Target, the ligase-associated DNA damage response endonuclease PdeM from Sphingobacterium (possibly a single domain of it): MAKKIILNGLEVFLLPQKGLYIPSYEMLVISDWHLGKLNHFRRSGFFVPSPDPQEEFDRLNLILNDLQVKEVVFLGDLFHSSWNEDWEKFKLFVNSYFHKIDFTLTKGNHDILADHHFLQINLKVKEEVILSEGVILSHEPINGLPAYMYNIVGHIHPGCLIETKGRQSFKLPCFHLENRILTMPAFGKFTGLYLMEKSISAKVFAIVNDAVIEV

Starting design, a 94-residue minibinder: QSLREAVEELERLARELAEAMSSSSSSEDSQEILEELAEILREMGSSKSEPARALYNFFFGSEDGDGSGSDDDDFVFDMEALQNFDFDKFLKAQ

Co-folded model of the target and the binder:
């Protein structure tokens, strides 16, 4: 179950699939995929199989089939490391939507890839995307954000804790809204979580299974 | 068979947690579900079954990085790992 929030009158849906959907723009926003990271996943072992990187593409395809999407915006940290077979899968993925969906990357400091990689796919690269409601999409928070604006960002992979009376804690990915900065969870699996400090001025939207829940 | 039952219960409880946290009922329902999850995970960690212990270690997500944190105070399970885990693939590999 997605969670609807309003930013300067703009309806925004927080998705349990770790995406953000803006219906009026037919825009899907995802962040911090780190494509290729699962090829080096170290928490698996003899008895616990490695996660399947194809599931990330399948999850994205399901979102694109369920929603009316004409643009996908990646909020930086799209690729994890040097190019490999996941790059070829990504290229085929983007090309399968040629003329149907436009793909944009808001580049962070760590997305300094050779331009020839981006020339092989139909992917626009921008510093930021500005929506008419005063909502800015970027990798990291904008310095000196005007007081009337909201900023949707990624980068830090926000997480939150839920605790039991028995002192057992569980960490969850979340969307985090504070001081007009909405920080998205990472789209990529097992990218790590930065546990956000509790704050009375923050709204935290945890991803619990197939639901986004304000905690 | 006991492992299968524990895994199926983990999957069910994770799903029910979302419903309990969404409802207008008190936080007691979600607390009960979290306590059951923690109990199952603890039992897996002390199990004689190597696959059960391996699964426990997979879901144990400490942020201390060096593993020196107190199990009493900083015992953190990775709910993202639980939610992303392919239980069917794991069970077939056993």
């Amino acid at each position: 179950m997605a969670k609807k929030i309003i930013l300067n009158g703009l309806e925004v849906f927080l998705l349990p699939q770790k995406g953000l959907y803006i219906p009026s723009y037919e825009m899907l926003v995802i962040s911090d995929w780190h494509l290729g990271k699962l090829n080096h996943f170290r928490r698996s072992g003899f008895f616990v199989p490695s996660p399947d990187p194809q599931e990330e593409f399948d999850r994205l395809n399901l979102i694109l089939n369920d929603l009316q999407v004409k643009e996908v915006v990646f909020l930086g940290d799209l690729f994890h490391s040097s190019w490999n077979e996941d790059w070829e899968k990504f290229k085929l993925f983007v090309n399968s939507y040629f003329h149907k969906i436009d793909f944009t990357l808001t580049k962070g400091n760590h997305d300094i890839l050779a331009d020839h990689h981006f020339l092989q796919i139909n992917l626009k690269v921008k510093e930021e995307v500005i929506l008419s409601e005063g909502v800015i999409l970027s990798h990291e928070p904008i310095n000196g954000l005007p007081a009337y604006m909201y900023n949707i960002v990624g980068h830090i992979h926000p997480g939150c804790l839920i605790e039991t009376k028995g002192r057992q804690s569980f960490k969850l990915p979340c969307f985090h809204l504070e001081n007009r900065i909405l920080t998205m969870p990472a789209f990529g699996k097992f990218t790590g979580l930065y546990l956000m400090e509790k704050s009375i001025s923050a709204k935290v939207f945890a991803i619990v299974n197939d639901a986004v829940i304000e905690v | 068979q006991s492992l299968r039952e524990a895994v199926e219960e983990l999957e069910r409880l994770a799903r029910e947690l979302a419903e309990a946290m969404s409802s207008s009922s008190s936080s007691e329902d979600s607390q009960e579900i979290l306590e059951e999850l923690a109990e199952i995970l603890r039992e897996m960690g002390s199990s004689k079954s190597e696959p059960a212990r391996a699964l426990y270690n997979f879901f144990f997500g400490s942020e201390d990085g060096d593993g020196s944190g107190s199990d009493d105070d900083d015992f953190v399970f990775d709910m993202e790992a639980l939610q992303n885990f392919d239980f069917d693939k794991f069970l077939k590999a056993q």

The site lay mostly along target strands. Binder helix 1 rested against target V208 and I213, and helix 2 against I162, T164 and F170. A short binder strand around position 77 paired with the backbone of target S169 and K171. Helix 4 approached target K18, K189 and F190, while helices 3 and 5 flanked the target stretch from F41 to P49.

The structures and binding outcomes here were all computed, with no affinity experiments behind them. Each trial was compared with the baseline, the best design up to that point, and mutated positions always refer to the binder.

## Trial 1: positions 51 and 59

With P to K at position 51 and F to V at position 59, predicted binding held steady. In helix 3, P51 had rested against target F47, and F59 had grazed target R43. Neither replacement kept a lasting contact, which suggested that these contacts contributed little. The baseline stayed.

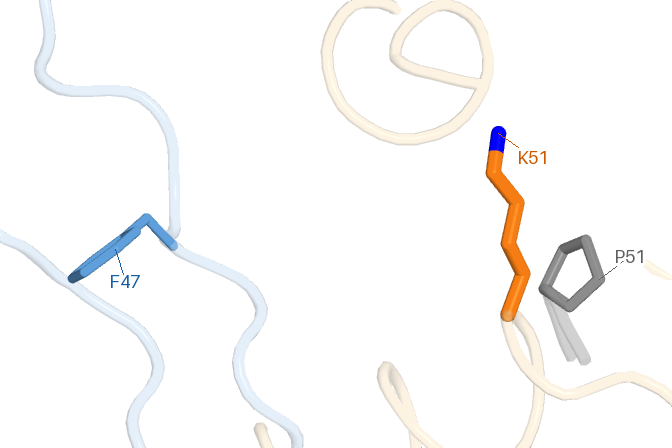
P to K at position 51 near target F47, with the old side chain gray, the new one orange and target residues blue. The close-ups each come from a single predicted structure, whose polar contacts are dashed; the description keeps to bonds found in a majority of the models.

## Trial 2: position 90

The mutation F to L at position 90 was probably neutral for predicted binding. In helix 5, the phenylalanine ring had lain against target F47, V48 and P49, which the smaller leucine only brushed. The contacts did not explain why this looser fit was tolerated. The mutation was not kept.

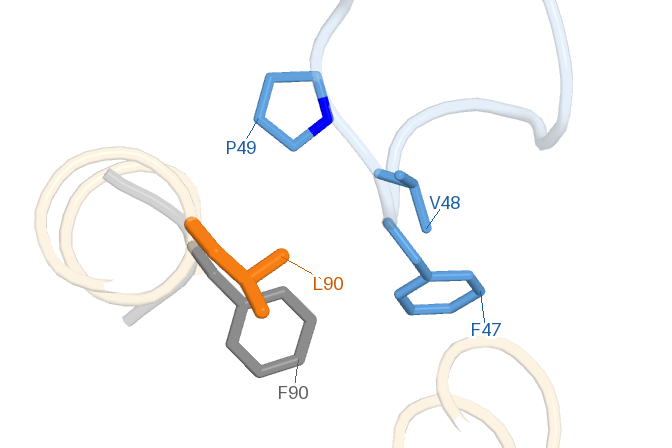
F to L at position 90, with target F47, V48 and P49.

## Trial 3: position 85

Carrying F to L at position 85, the modelled complex appeared more stable than the baseline. This loop residue gave up its contact with target V48 and found no lasting substitute. Elsewhere, binder K89 gained a salt bridge to target E55, and binder A54 and A93 met target F46 and F47 respectively, although some contacts from helices 2 and 3 disappeared. Removing the ring may have let neighbouring helices settle differently. This variant became the baseline.

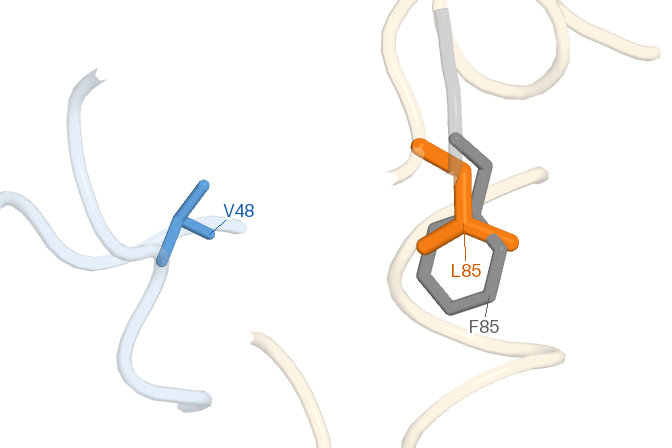
F to L at position 85, with target V48.

## Trial 4: position 79

Changing M to L at position 79 made the design bind worse in the prediction. Like methionine, leucine in this helix 4 position touched target F170 and L172 and kept the backbone hydrogen bond to K171. The local contacts therefore offered no explanation, though flexible, unbranched methionine may have fitted the space better. The baseline kept M79.

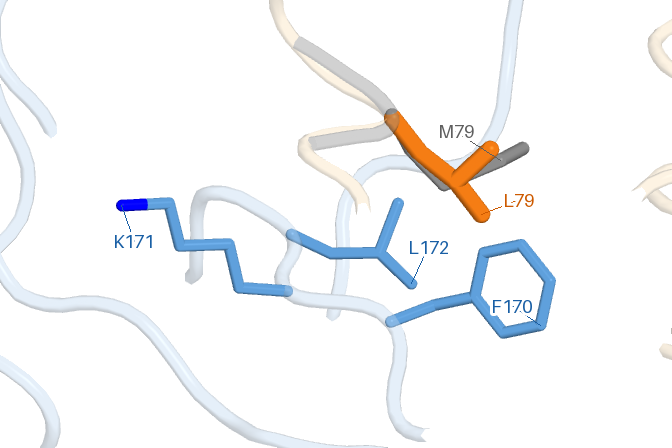
M to L at position 79, with target F170, K171 and L172.

## Trial 5: positions 22 and 84

Once S to A at position 22 and N to F at position 84 were in the sequence, predicted affinity was unchanged. A22 in helix 1 settled against target I213, which serine had only skimmed. F84 in helix 4 met target K189 and F190, as asparagine had. The added nonpolar surface brought no net benefit, and neither mutation was kept.

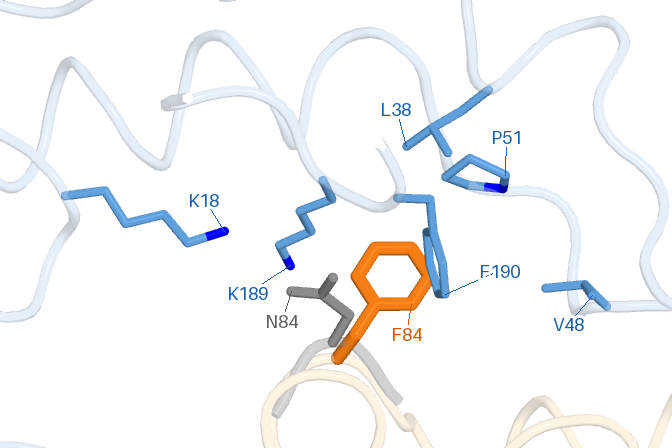
N to F at position 84, with target residues including K18, V48, K189 and F190.

## Trial 6: position 18

The variant with A to I at position 18 was predicted to bind far less strongly than the baseline. Alanine in helix 1 had sat directly against target V208; with isoleucine, the binder could not be placed reliably. A bulky, branched side chain probably had no room where the helix approached the target so closely. A18 was retained.

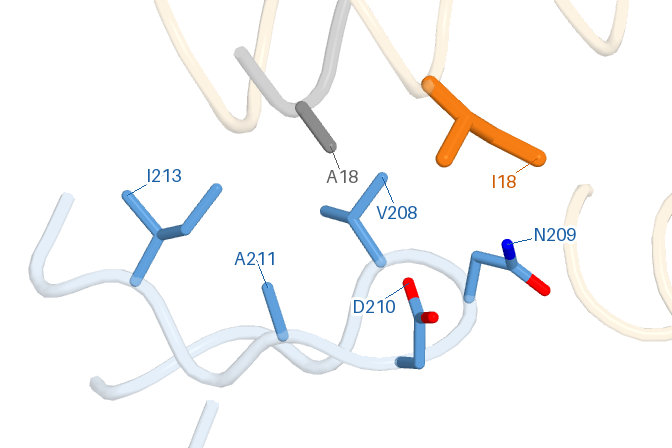
A to I at position 18, with target V208, N209, D210, A211 and I213.

## Trial 7: positions 21 and 81

With M to E at position 21 and A to D at position 81, predicted binding weakened sharply. M21 in helix 1 had covered target V208 and I213, while A81 in helix 4 had lightly touched target R43. The variant had no dependable docked arrangement. Burying a charge against nonpolar residues is costly, making E21 a plausible cause, but this trial could not separate the mutations. Both were dropped.

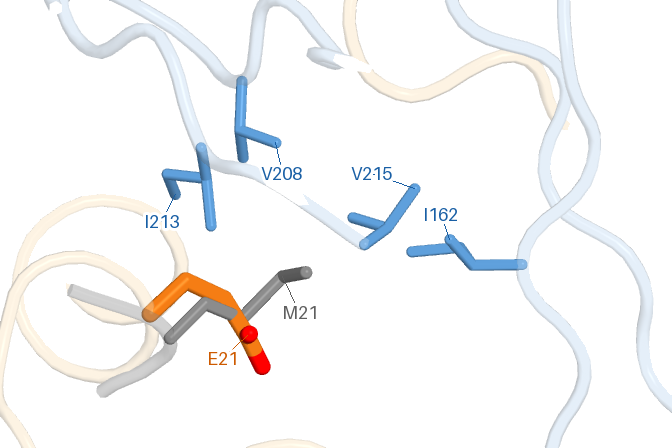
M to E at position 21, with the variant laid onto the earlier design's pose beside target I162, V208, I213 and V215.

## Trial 8: positions 14 and 80

Together, A to H at position 14 and E to K at position 80 were probably neutral for predicted binding. H14 in helix 1 reached target V208 and N209 more fully than alanine and hydrogen-bonded to the N209 backbone. In helix 4, K80 replaced a salt bridge to target K18 with a like-charge encounter, but formed hydrogen bonds to target G188 and T191. Gains and losses may have cancelled. The baseline stayed.

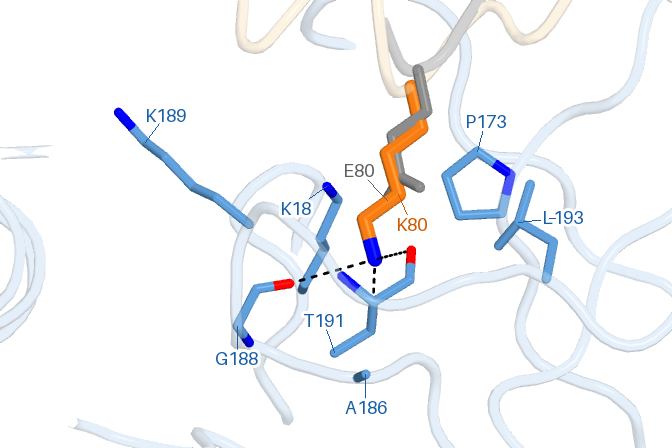
E to K at position 80, with target residues including K18, G188, K189, T191 and L193.

## Trial 9: position 84

Carrying N to H at position 84, the modelled complex appeared as stable as the baseline. Histidine preserved the contacts with target K189 and F190 and added a hydrogen bond to target K18. Such a bond may yield little when it merely replaces bonds to water. N84 remained.

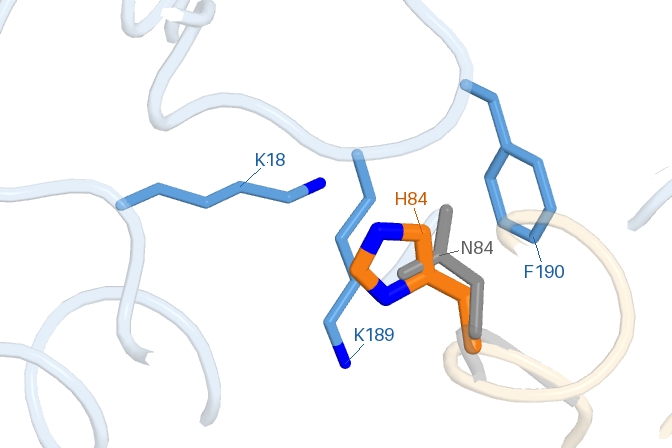
N to H at position 84, with target K18, K189 and F190.

## Trial 10: position 21

Changing M to Q at position 21 made the design bind much worse in the prediction. Glutamine still touched target V208 and hydrogen-bonded to its backbone, but lost target I213. The pose shifted, separating binder A18 from target V208 and binder Q31 from target T164 and K165. Since even an uncharged polar residue of similar length fared badly, this position probably needed a hydrophobic side chain, consistent with trial 7. M21 stayed.

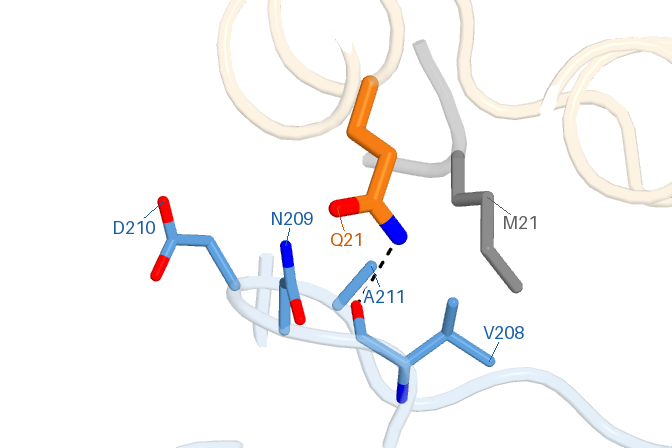
M to Q at position 21, with the old binder laid onto the new pose beside target V208, N209, D210 and A211.

## Trial 11: position 80

Once E to D at position 80 was in the sequence, predicted affinity was unchanged. The shorter acid kept the salt bridge to target K18 and the contact with P173, but no longer reached L193. Together with trial 8, this suggested a fairly tolerant position. The baseline kept E80.

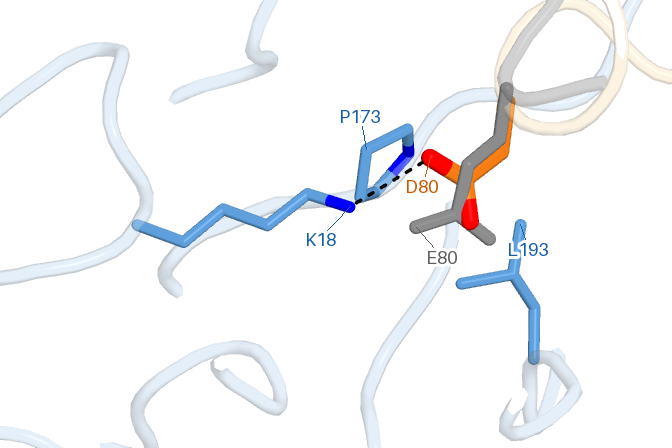
E to D at position 80, with target K18, P173 and L193.

## Trial 12: positions 75 and 94

The variant with F to W at position 75 and Q to N at position 94 was predicted to bind more strongly than the baseline. Just before the binder strand, F75 had been held by a backbone hydrogen bond to target S169. Tryptophan kept that bond and spread its larger ring system over target Q168, S169 and F170.

At the binder's C terminus, N94 preserved the hydrogen bond to the target F47 backbone and added contact with F46. Binder F90 also gained contacts with target F46 and F47, and binder N57 replaced F58 against target R43. Better coverage of either aromatic patch could have helped, so neither mutation could take sole credit. Both entered the baseline.

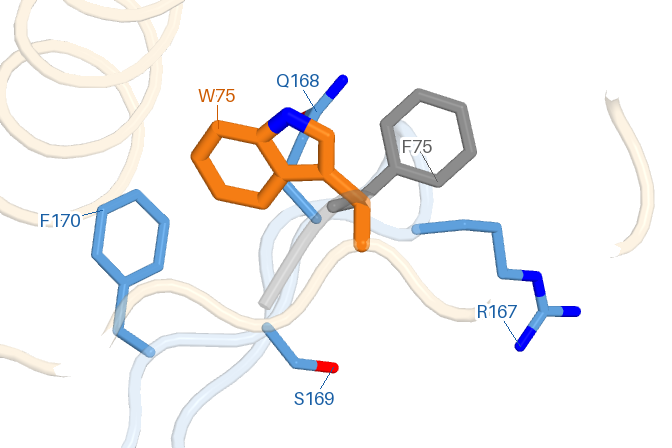
F to W at position 75, with target R167, Q168, S169 and F170.

## Trial 13: positions 51 and 83

With P to R at position 51 and Q to R at position 83, predicted binding held steady. R51 touched target F46, as proline did in this baseline. In helix 4, Q83 had only grazed target N209, whereas arginine hydrogen-bonded to the backbones of target P16 and N209. Its positive charge also came near target K18, perhaps offsetting those bonds. Neither mutation was kept.

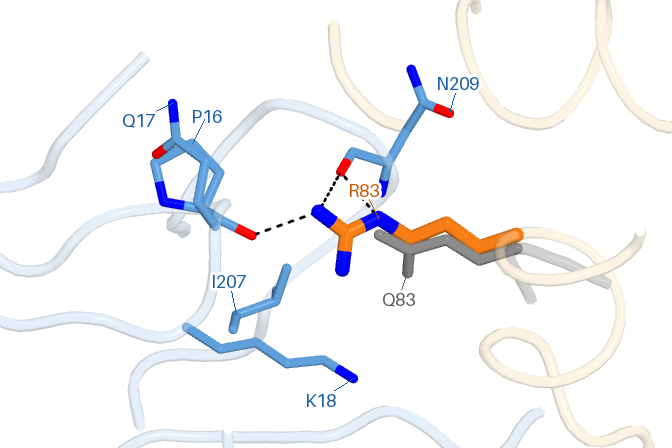
Q to R at position 83, with target P16, Q17, K18, I207 and N209.

## Trial 14: positions 14 and 57

The pair A to L at position 14 and N to Q at position 57 probably gave a worse binder, according to the prediction. L14 made fuller contact with target N209 than alanine had, while Q57 lost asparagine's contact with target R43. Binder E50 and P51, also in helix 3, shifted from target F46 to F47. Either mutation could have been responsible, and the baseline stayed.

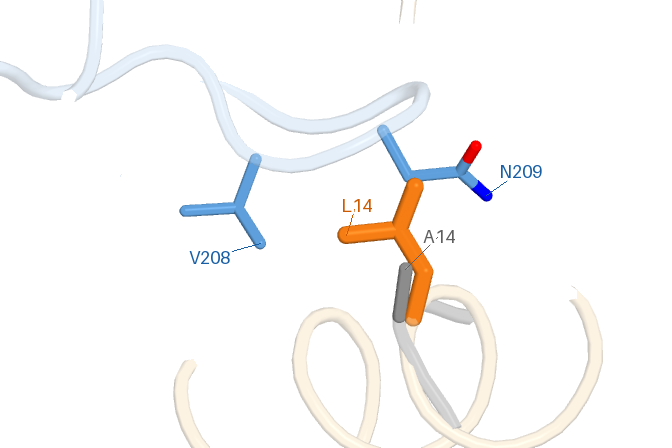
A to L at position 14, with target V208 and N209.

## Trial 15: position 73

Carrying D to V at position 73, the modelled complex appeared as stable as the baseline. Neither side chain at this loop position made lasting contact with the target, probably explaining why removing the charge mattered so little. D73 remained.

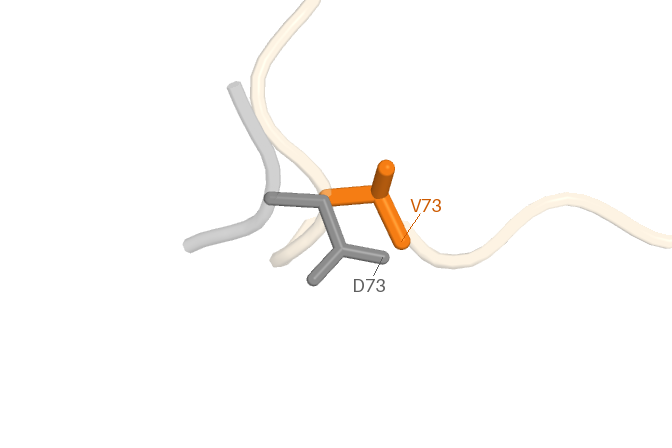
D to V at position 73, with no target residue close enough to be drawn.

## Trial 16: position 84

Changing N to E at position 84 made the design bind worse in the prediction. Glutamate kept the contacts with target K189 and F190, adding a salt bridge to K18 and a hydrogen bond to the F190 backbone. However, binder N57, F58 and F90 lost contact with target R43, F41 and F47 respectively. Since uncharged histidine and phenylalanine had been tolerated, the charge may have been the problem, being costly to strip of water and close to binder E80. The mutation was dropped.

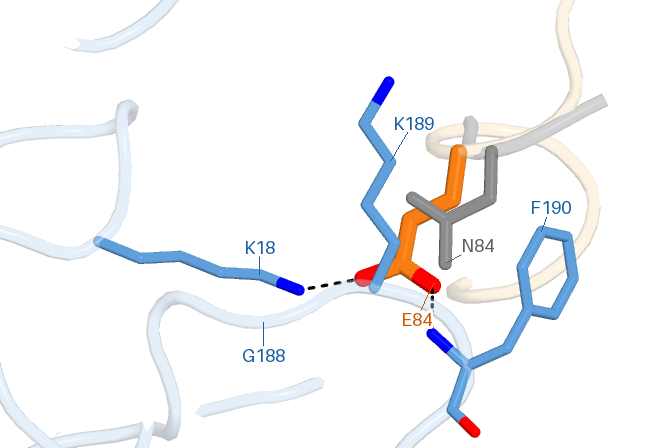
N to E at position 84, with target K18, G188, K189 and F190.

## Trial 17: position 76

Once V to F at position 76 was in the sequence, predicted affinity was far lower. Valine in the binder strand had lightly touched target L161, S169 and K171. Phenylalanine pressed more closely against L161 and S169, while binder N57 and F90 lost target R43 and F47. The contacts did not account for so large a drop, though valine's strong preference for strands may have mattered. V76 stayed.

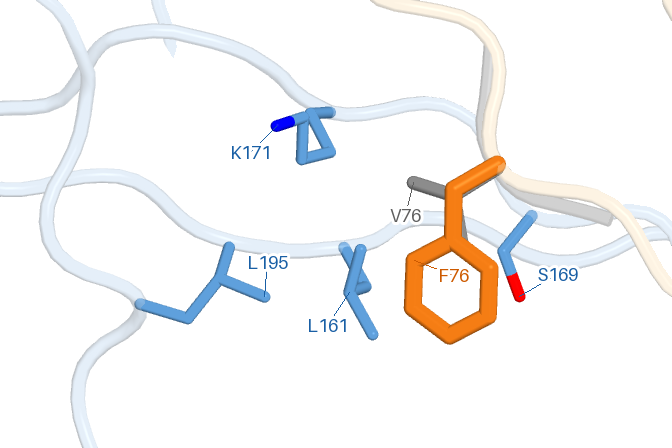
V to F at position 76, with target L161, S169, K171 and L195.

## The resulting design

The best design came from trial 12 and carried F to L at position 85, F to W at position 75 and Q to N at position 94. It was predicted to bind far better than the starting design, with a confidently modelled interface.

Final sequence: QSLREAVEELERLARELAEAMSSSSSSEDSQEILEELAEILREMGSSKSEPARALYNFFFGSEDGDGSGSDDDDWVFDMEALQNLDFDKFLKAN

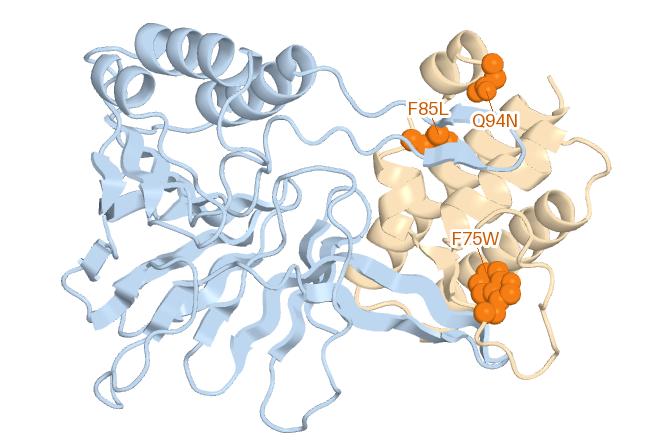
The whole final complex, with the target pale blue, the binder pale orange and side chains that differ from the start as orange spheres.

## What this target wants from a binder

Against target V208 and I213, the predictions favored a small residue at binder position 18 and hydrophobic methionine at 21. Along target Q168 to L172, they favored backbone pairing through binder positions 75, 77 and 79, with valine at 76 and methionine at 79. Tryptophan at 75 was favored in combination with asparagine at 94, which reached target F46 and F47.

Binder F58 and F90 covered the nonpolar surface around target V48, though leucine was tolerated at 90 and was preferred to phenylalanine at 85. Binder positions 51, 73 and 80 appeared permissive, and 84 accepted the uncharged residues tried.

The predictions argued against bulk at 18, polarity at 21, phenylalanine at 76, leucine at 79 and negative charge at 84. Extra hydrogen bonds or salt bridges did not reliably improve predicted binding, and preserving the close nonpolar fit and strand pairing appeared to matter more.